Interviewer: Which surface does this nanobody cover on its target, a CesT family type III secretion system chaperone from Oxalobacteraceae?

The target sequence: MPKNIRLLLETRGVSVRECLRTDGRYSLAYDGGRLDVYPLAGGRLVLETMLAELPTETSQRRVMLESALRYSTSQMKIRQDTLAQTPAADALVLQCELDSTASLLDMEASVSQFLNAAERWRRVLRPTQKSESVPWQR

The starting nanobody: QVQLVESGGGLVQAGGSLRLSCAASGITGPFASMAWYRQDPGKQRALVARIFLSGRADYDDSVKGRFTISRDNAKNTVHLQMNSLKPEDTAVYYCNALARGSFGGYWGQGTQVTVSS

Designer: Mainly two helical stretches, one bearing Glu10, Thr11 and Arg12, the other Leu105, Val111 and Leu115. The binder's CDR1 and CDR2 meet the first, framework Tyr37 and Trp107 rest on target Leu105, and Phe103 in CDR3 reaches both. Numbering is sequential along each chain, not an antibody scheme. Every structure and binding outcome here is a computed prediction, not a measurement.

Interviewer: What does the first step, R50K/G101R in CDR2 and CDR3, do?

Designer: Predicted affinity is lower. Originally, binder Arg50 lies against target Thr11, and Gly101 forms a backbone hydrogen bond with target Arg12. The variant has no reliable pose, so neither substitution can be singled out.

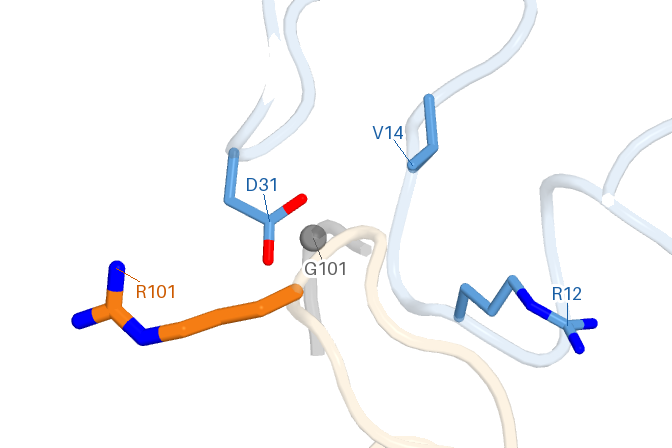
G101R near target Arg12, Val14 and Asp31, with the old side chain gray, the new one orange and target residues blue. Only one of the repeated predictions is pictured each time, with dashes for its possible hydrogen bonds; the text counts only contacts that most of the models share.

Interviewer: And S33D, in CDR1?

Designer: It is strongly disfavored by the calculation. Ser33 touches target Thr11 and hydrogen-bonds to its backbone; with aspartate, the binder cannot be placed confidently. A carboxylate probably suits this close fit poorly, being charged and normally unable to donate a hydrogen bond.

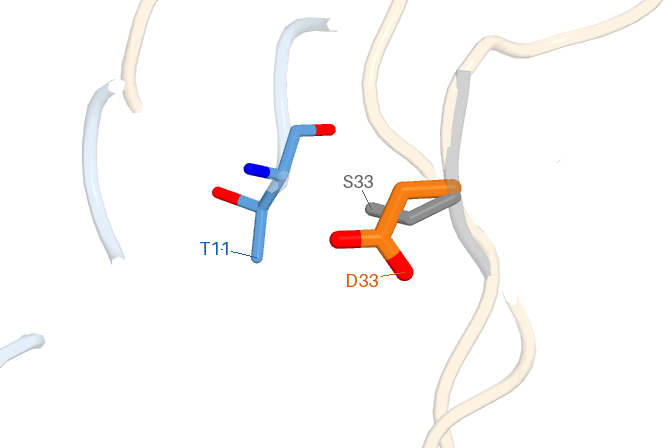
S33D beside target Thr11.

Interviewer: What about G104P, in CDR3?

Designer: It is far superior by the score and becomes the baseline. Glycine only grazes target Arg12, whereas proline rests against target Ser112. Binder Arg100 gains a hydrogen bond to the target's Gly13 backbone, although Gly101 loses its bond and Phe103 leaves target Leu35. The ring probably both adds contact and stiffens the loop.

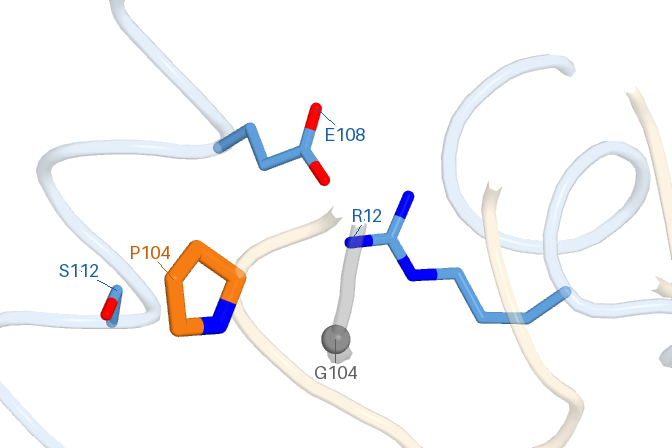
G104P with target Arg12, Glu108 and Ser112.

Interviewer: How does S102A fare in that loop?

Designer: It is predicted to be harmful. Serine's backbone bonds to target Arg12; with alanine the pose shifts, and the residue bonds to the target's Ala29 backbone and touches Tyr30 and Leu35. Despite other new contacts, binder Phe103 stops packing against target Leu8 and Arg12, and binder Gln44 loses its hydrogen bond to target Asp106. These losses may outweigh the gains.

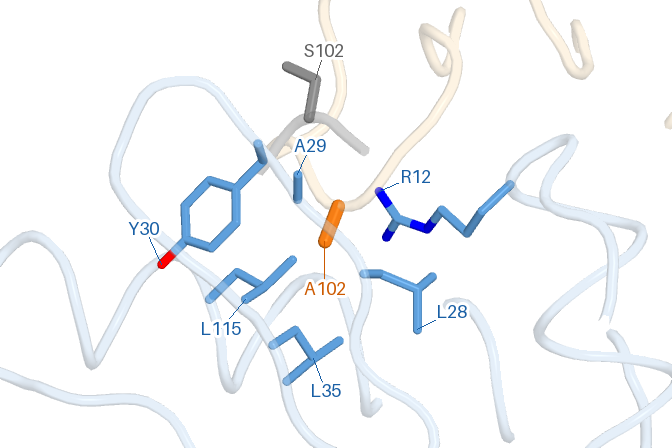
S102A among target Arg12, Ala29, Tyr30 and Leu35.

Interviewer: And L98I, early in CDR3?

Designer: It is predicted to be harmless, but no real gain, so the baseline stays. Both isomers lie against target Thr11 and Arg12, and binder Gly101 recovers its backbone bond.

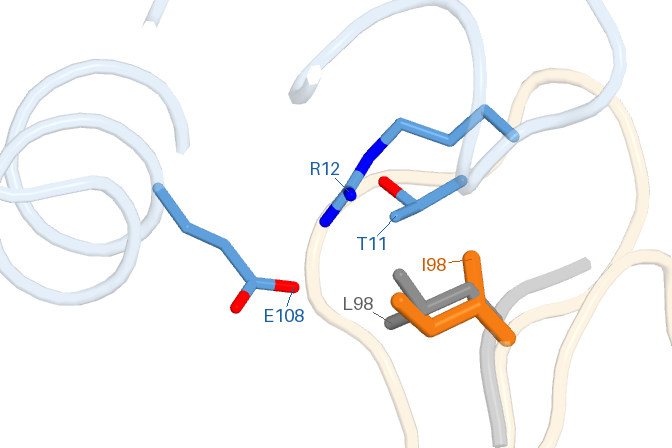
L98I with target Thr11, Arg12 and Glu108.

Interviewer: What happens with L53S/S102A?

Designer: The pair is inferior by the score. Neither leucine nor serine at CDR2 position 53 keeps steady contact with the target. Ala102 merely brushes target Arg12, without serine's backbone bond, and binder Pro104 leaves target Ser112, suggesting a looser CDR3.

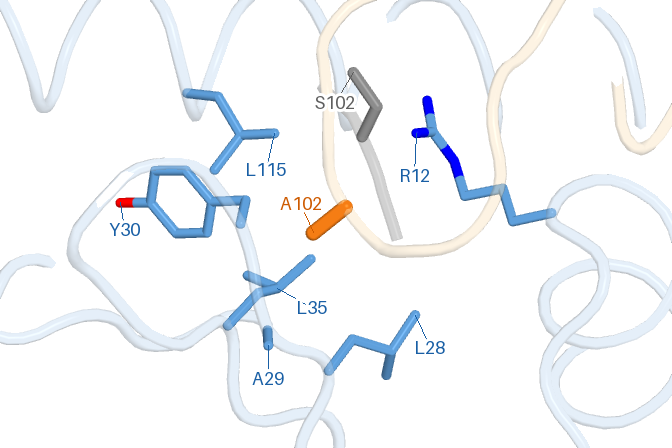
S102A near target Arg12, Leu28 and Tyr30.

Interviewer: And F52L/S102A?

Designer: Predicted affinity is much lower. In the baseline, CDR2's Phe52 covers target Glu10 and Thr11; here no trustworthy pose emerges. S102A alone is less damaging, so losing the flat aromatic ring may contribute, though F52L is not isolated.

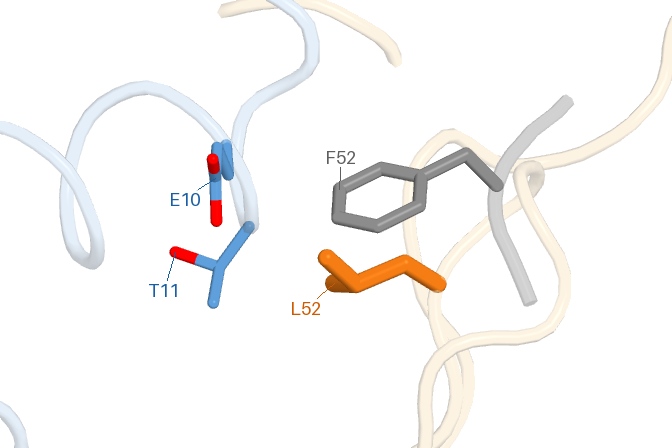
F52L beside target Glu10 and Thr11.

Interviewer: What does P104I do?

Designer: It is predicted to be very harmful. Proline sits against target Ser112, while isoleucine leaves the pose uncertain. Hydrophobic bulk seems no replacement for a compact ring that restrains the backbone.

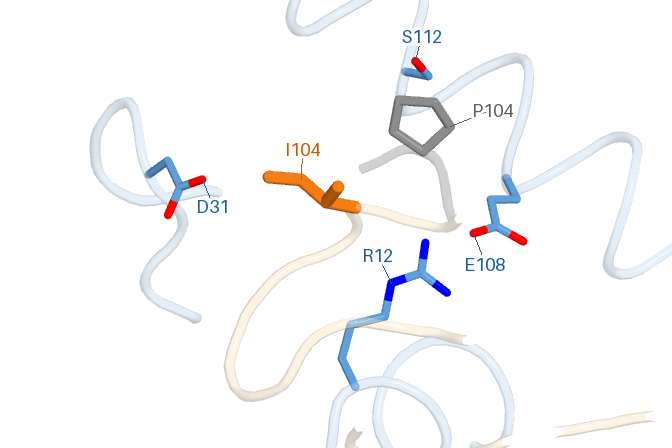
P104I with target Arg12, Glu108 and Ser112.

Interviewer: How about F52L/F103Y?

Designer: The calculation strongly disfavors it, and the binder has no dependable placement. Phe103 normally nestles among target Leu8, Arg12, Leu28, Val111, Ser112 and Leu115. A hydroxyl could be costly in that largely oily pocket, but Phe52's ring is gone too.

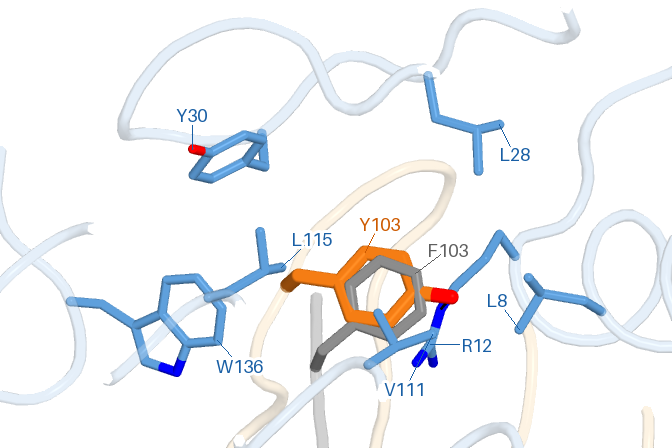
F103Y among target Leu8, Arg12, Leu28, Val111 and Leu115.

Interviewer: And A32Y/S33L, both in CDR1?

Designer: That is far inferior by the score, with no convincing pose. Baseline Ala32 touches target Arg12, and Ser33 bonds to the target's Thr11 backbone. Larger side chains plausibly crowd this close approach, and leucine lacks serine's hydroxyl.

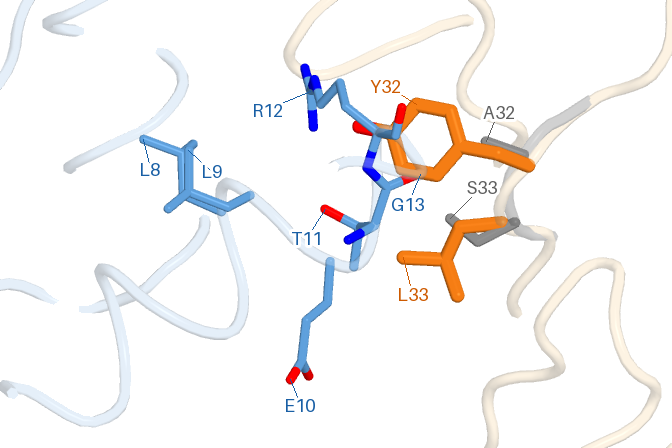
A32Y/S33L facing target Glu10, Thr11 and Arg12.

Interviewer: What comes of combining L98I/S102A?

Designer: The pair is favored by the calculation and becomes the baseline. Ile98 keeps leucine's contacts with target Thr11 and Arg12, and Ala102 keeps the backbone bond to Arg12, which needs no hydroxyl. Binder Gly101 regains its bond, and Pro104 gains contact with target Glu108. Neither substitution helps alone; perhaps the beta-branched isoleucine holds the loop in a shape that suits alanine.

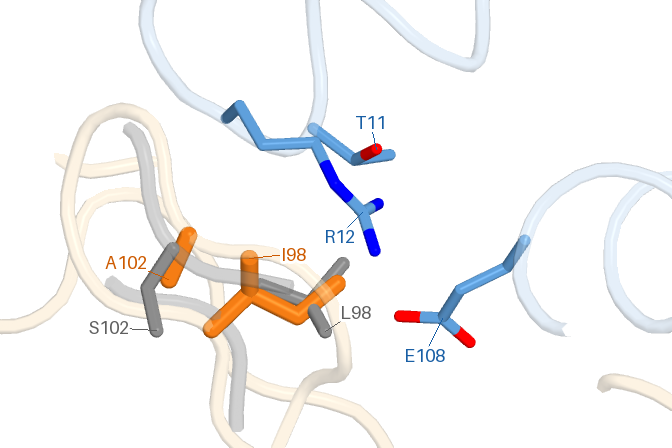
L98I/S102A with target Thr11, Arg12 and Glu108.

Interviewer: What about F52Q/F103M?

Designer: Predicted affinity is far lower, and the pose is unresolved. Phe52's cover over target Glu10 and Thr11 gives way to a polar amide, and Phe103's ring in the pocket to a flexible chain. Either could be responsible.

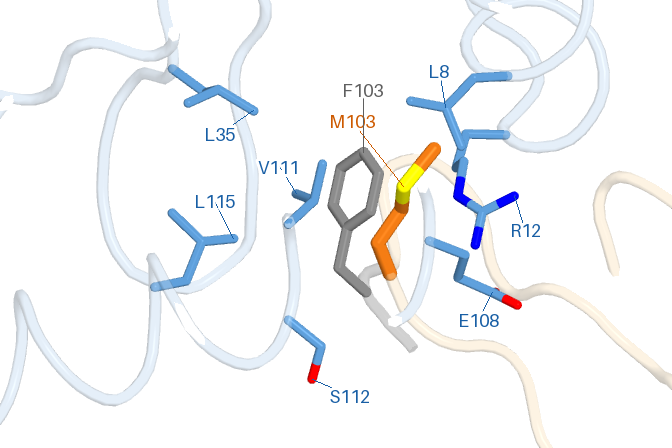
F103M among target Leu8, Arg12, Leu35, Val111 and Leu115.

Interviewer: And A99Y/F103L, in CDR3?

Designer: It is heavily disfavored by the calculation. Tyr99, like alanine, hardly reaches target Arg12. Leu103 keeps target Arg12, Leu28 and Leu35 and adds Tyr30, but loses Leu8, Val111 and Leu115. Binder Tyr37 leaves target Leu105, and Pro104 and Gly105 leave target Glu108, despite a new salt bridge from binder Arg100 to target Glu18. Leucine may be too small to span the pocket, though Tyr99 could contribute.

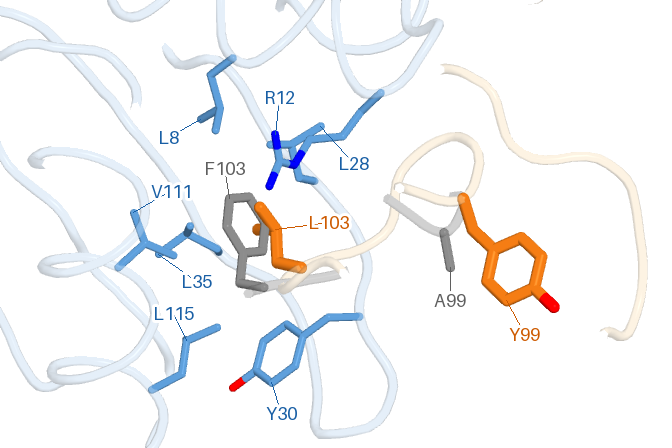
A99Y/F103L with target Leu8, Arg12, Leu28, Val111 and Leu115.

Interviewer: How does F52H fare?

Designer: It is inferior by the score. Phenylalanine covers target Glu10 and Thr11, whereas histidine just skims Glu10, and binder Arg56 loses its salt bridge to that glutamate. A smaller, more polar ring apparently covers this helix less well.

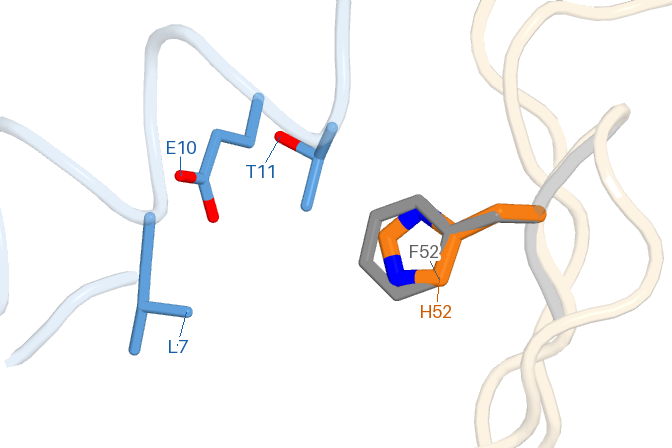
F52H beside target Leu7, Glu10 and Thr11.

Interviewer: And A32L/I98K?

Designer: It is predicted to be severely harmful, with no credible pose. Baseline Ala32 and Ile98 both touch target Arg12, and Ile98 also meets Thr11. Leucine may crowd the site, or lysine may repel the arginine.

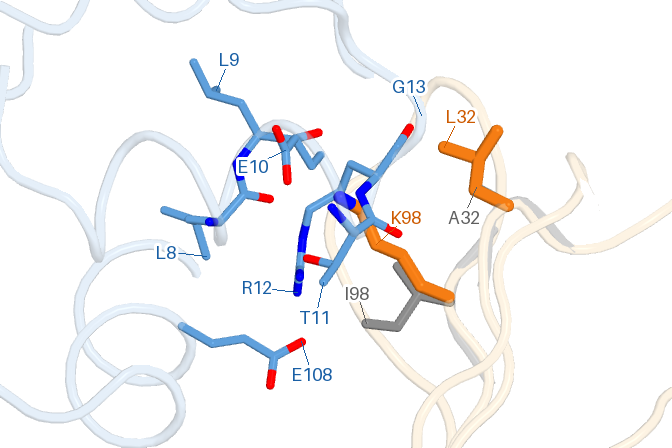
A32L/I98K around target Thr11, Arg12 and Glu108.

Interviewer: What about A57T/A99P, in CDR2 and CDR3?

Designer: Predicted affinity is higher, and both are kept. Position 57 has no steady target contact before or after, and position 99 still only grazes target Arg12, so contacts do not explain the gain. Proline might help preshape CDR3, but its effect is not separated from threonine's.

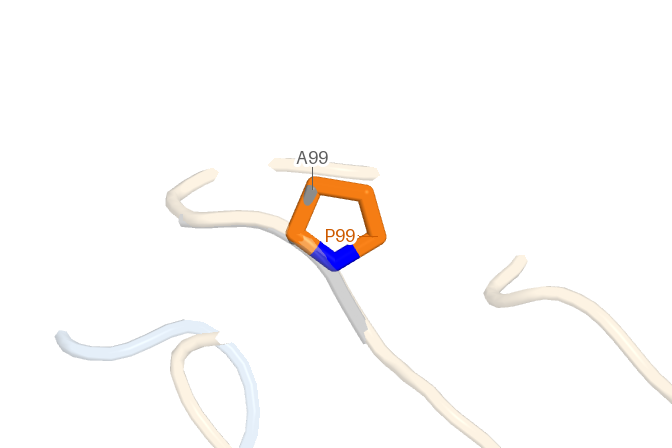
A99P, with no target residue close enough to be drawn.

Interviewer: Which design is best overall?

Designer: The one carrying A57T/L98I/A99P/S102A/G104P. It is far superior to the start by the score, and its predicted interface is confident.

Its sequence: QVQLVESGGGLVQAGGSLRLSCAASGITGPFASMAWYRQDPGKQRALVARIFLSGRTDYDDSVKGRFTISRDNAKNTVHLQMNSLKPEDTAVYYCNAIPRGAFPGYWGQGTQVTVSS

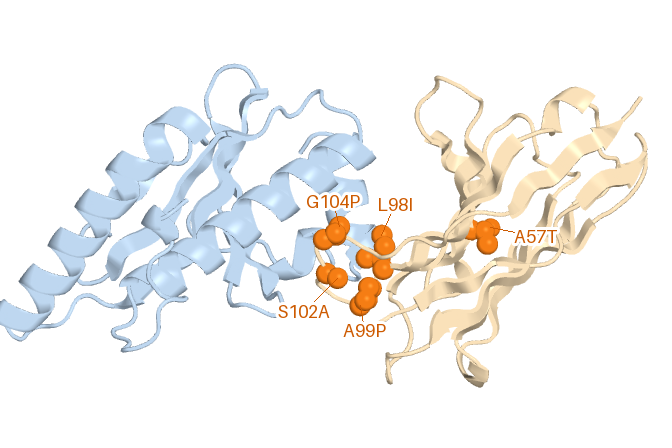
The final complex, target pale blue and binder pale orange, with side chains that differ from the start as orange spheres.

Interviewer: So what does this target want from a binder?

Designer: The predictions favor small Ala32 and Ser33 against target Thr11 and Arg12, and Phe52 over target Glu10 and Thr11, with Arg50 alongside and Arg56 forming the salt bridge. In CDR3, they favor hydrophobic Ile98 together with Ala102, backbone bonds from positions 101 and 102 to target Arg12, Phe103 in the oily pocket, and Pro104 against target Glu108 and Ser112. Binder Tyr37 and Trp107 cover target Leu105, while Thr57 and Pro99 are favored as a pair.

The predictions disfavor aspartate at 33, histidine at 52, isoleucine at 104, and Ala102 without Ile98. Bulk in CDR1, positive charge at 98 or 101, and replacing Phe103 also look best avoided, though that evidence comes only from paired substitutions.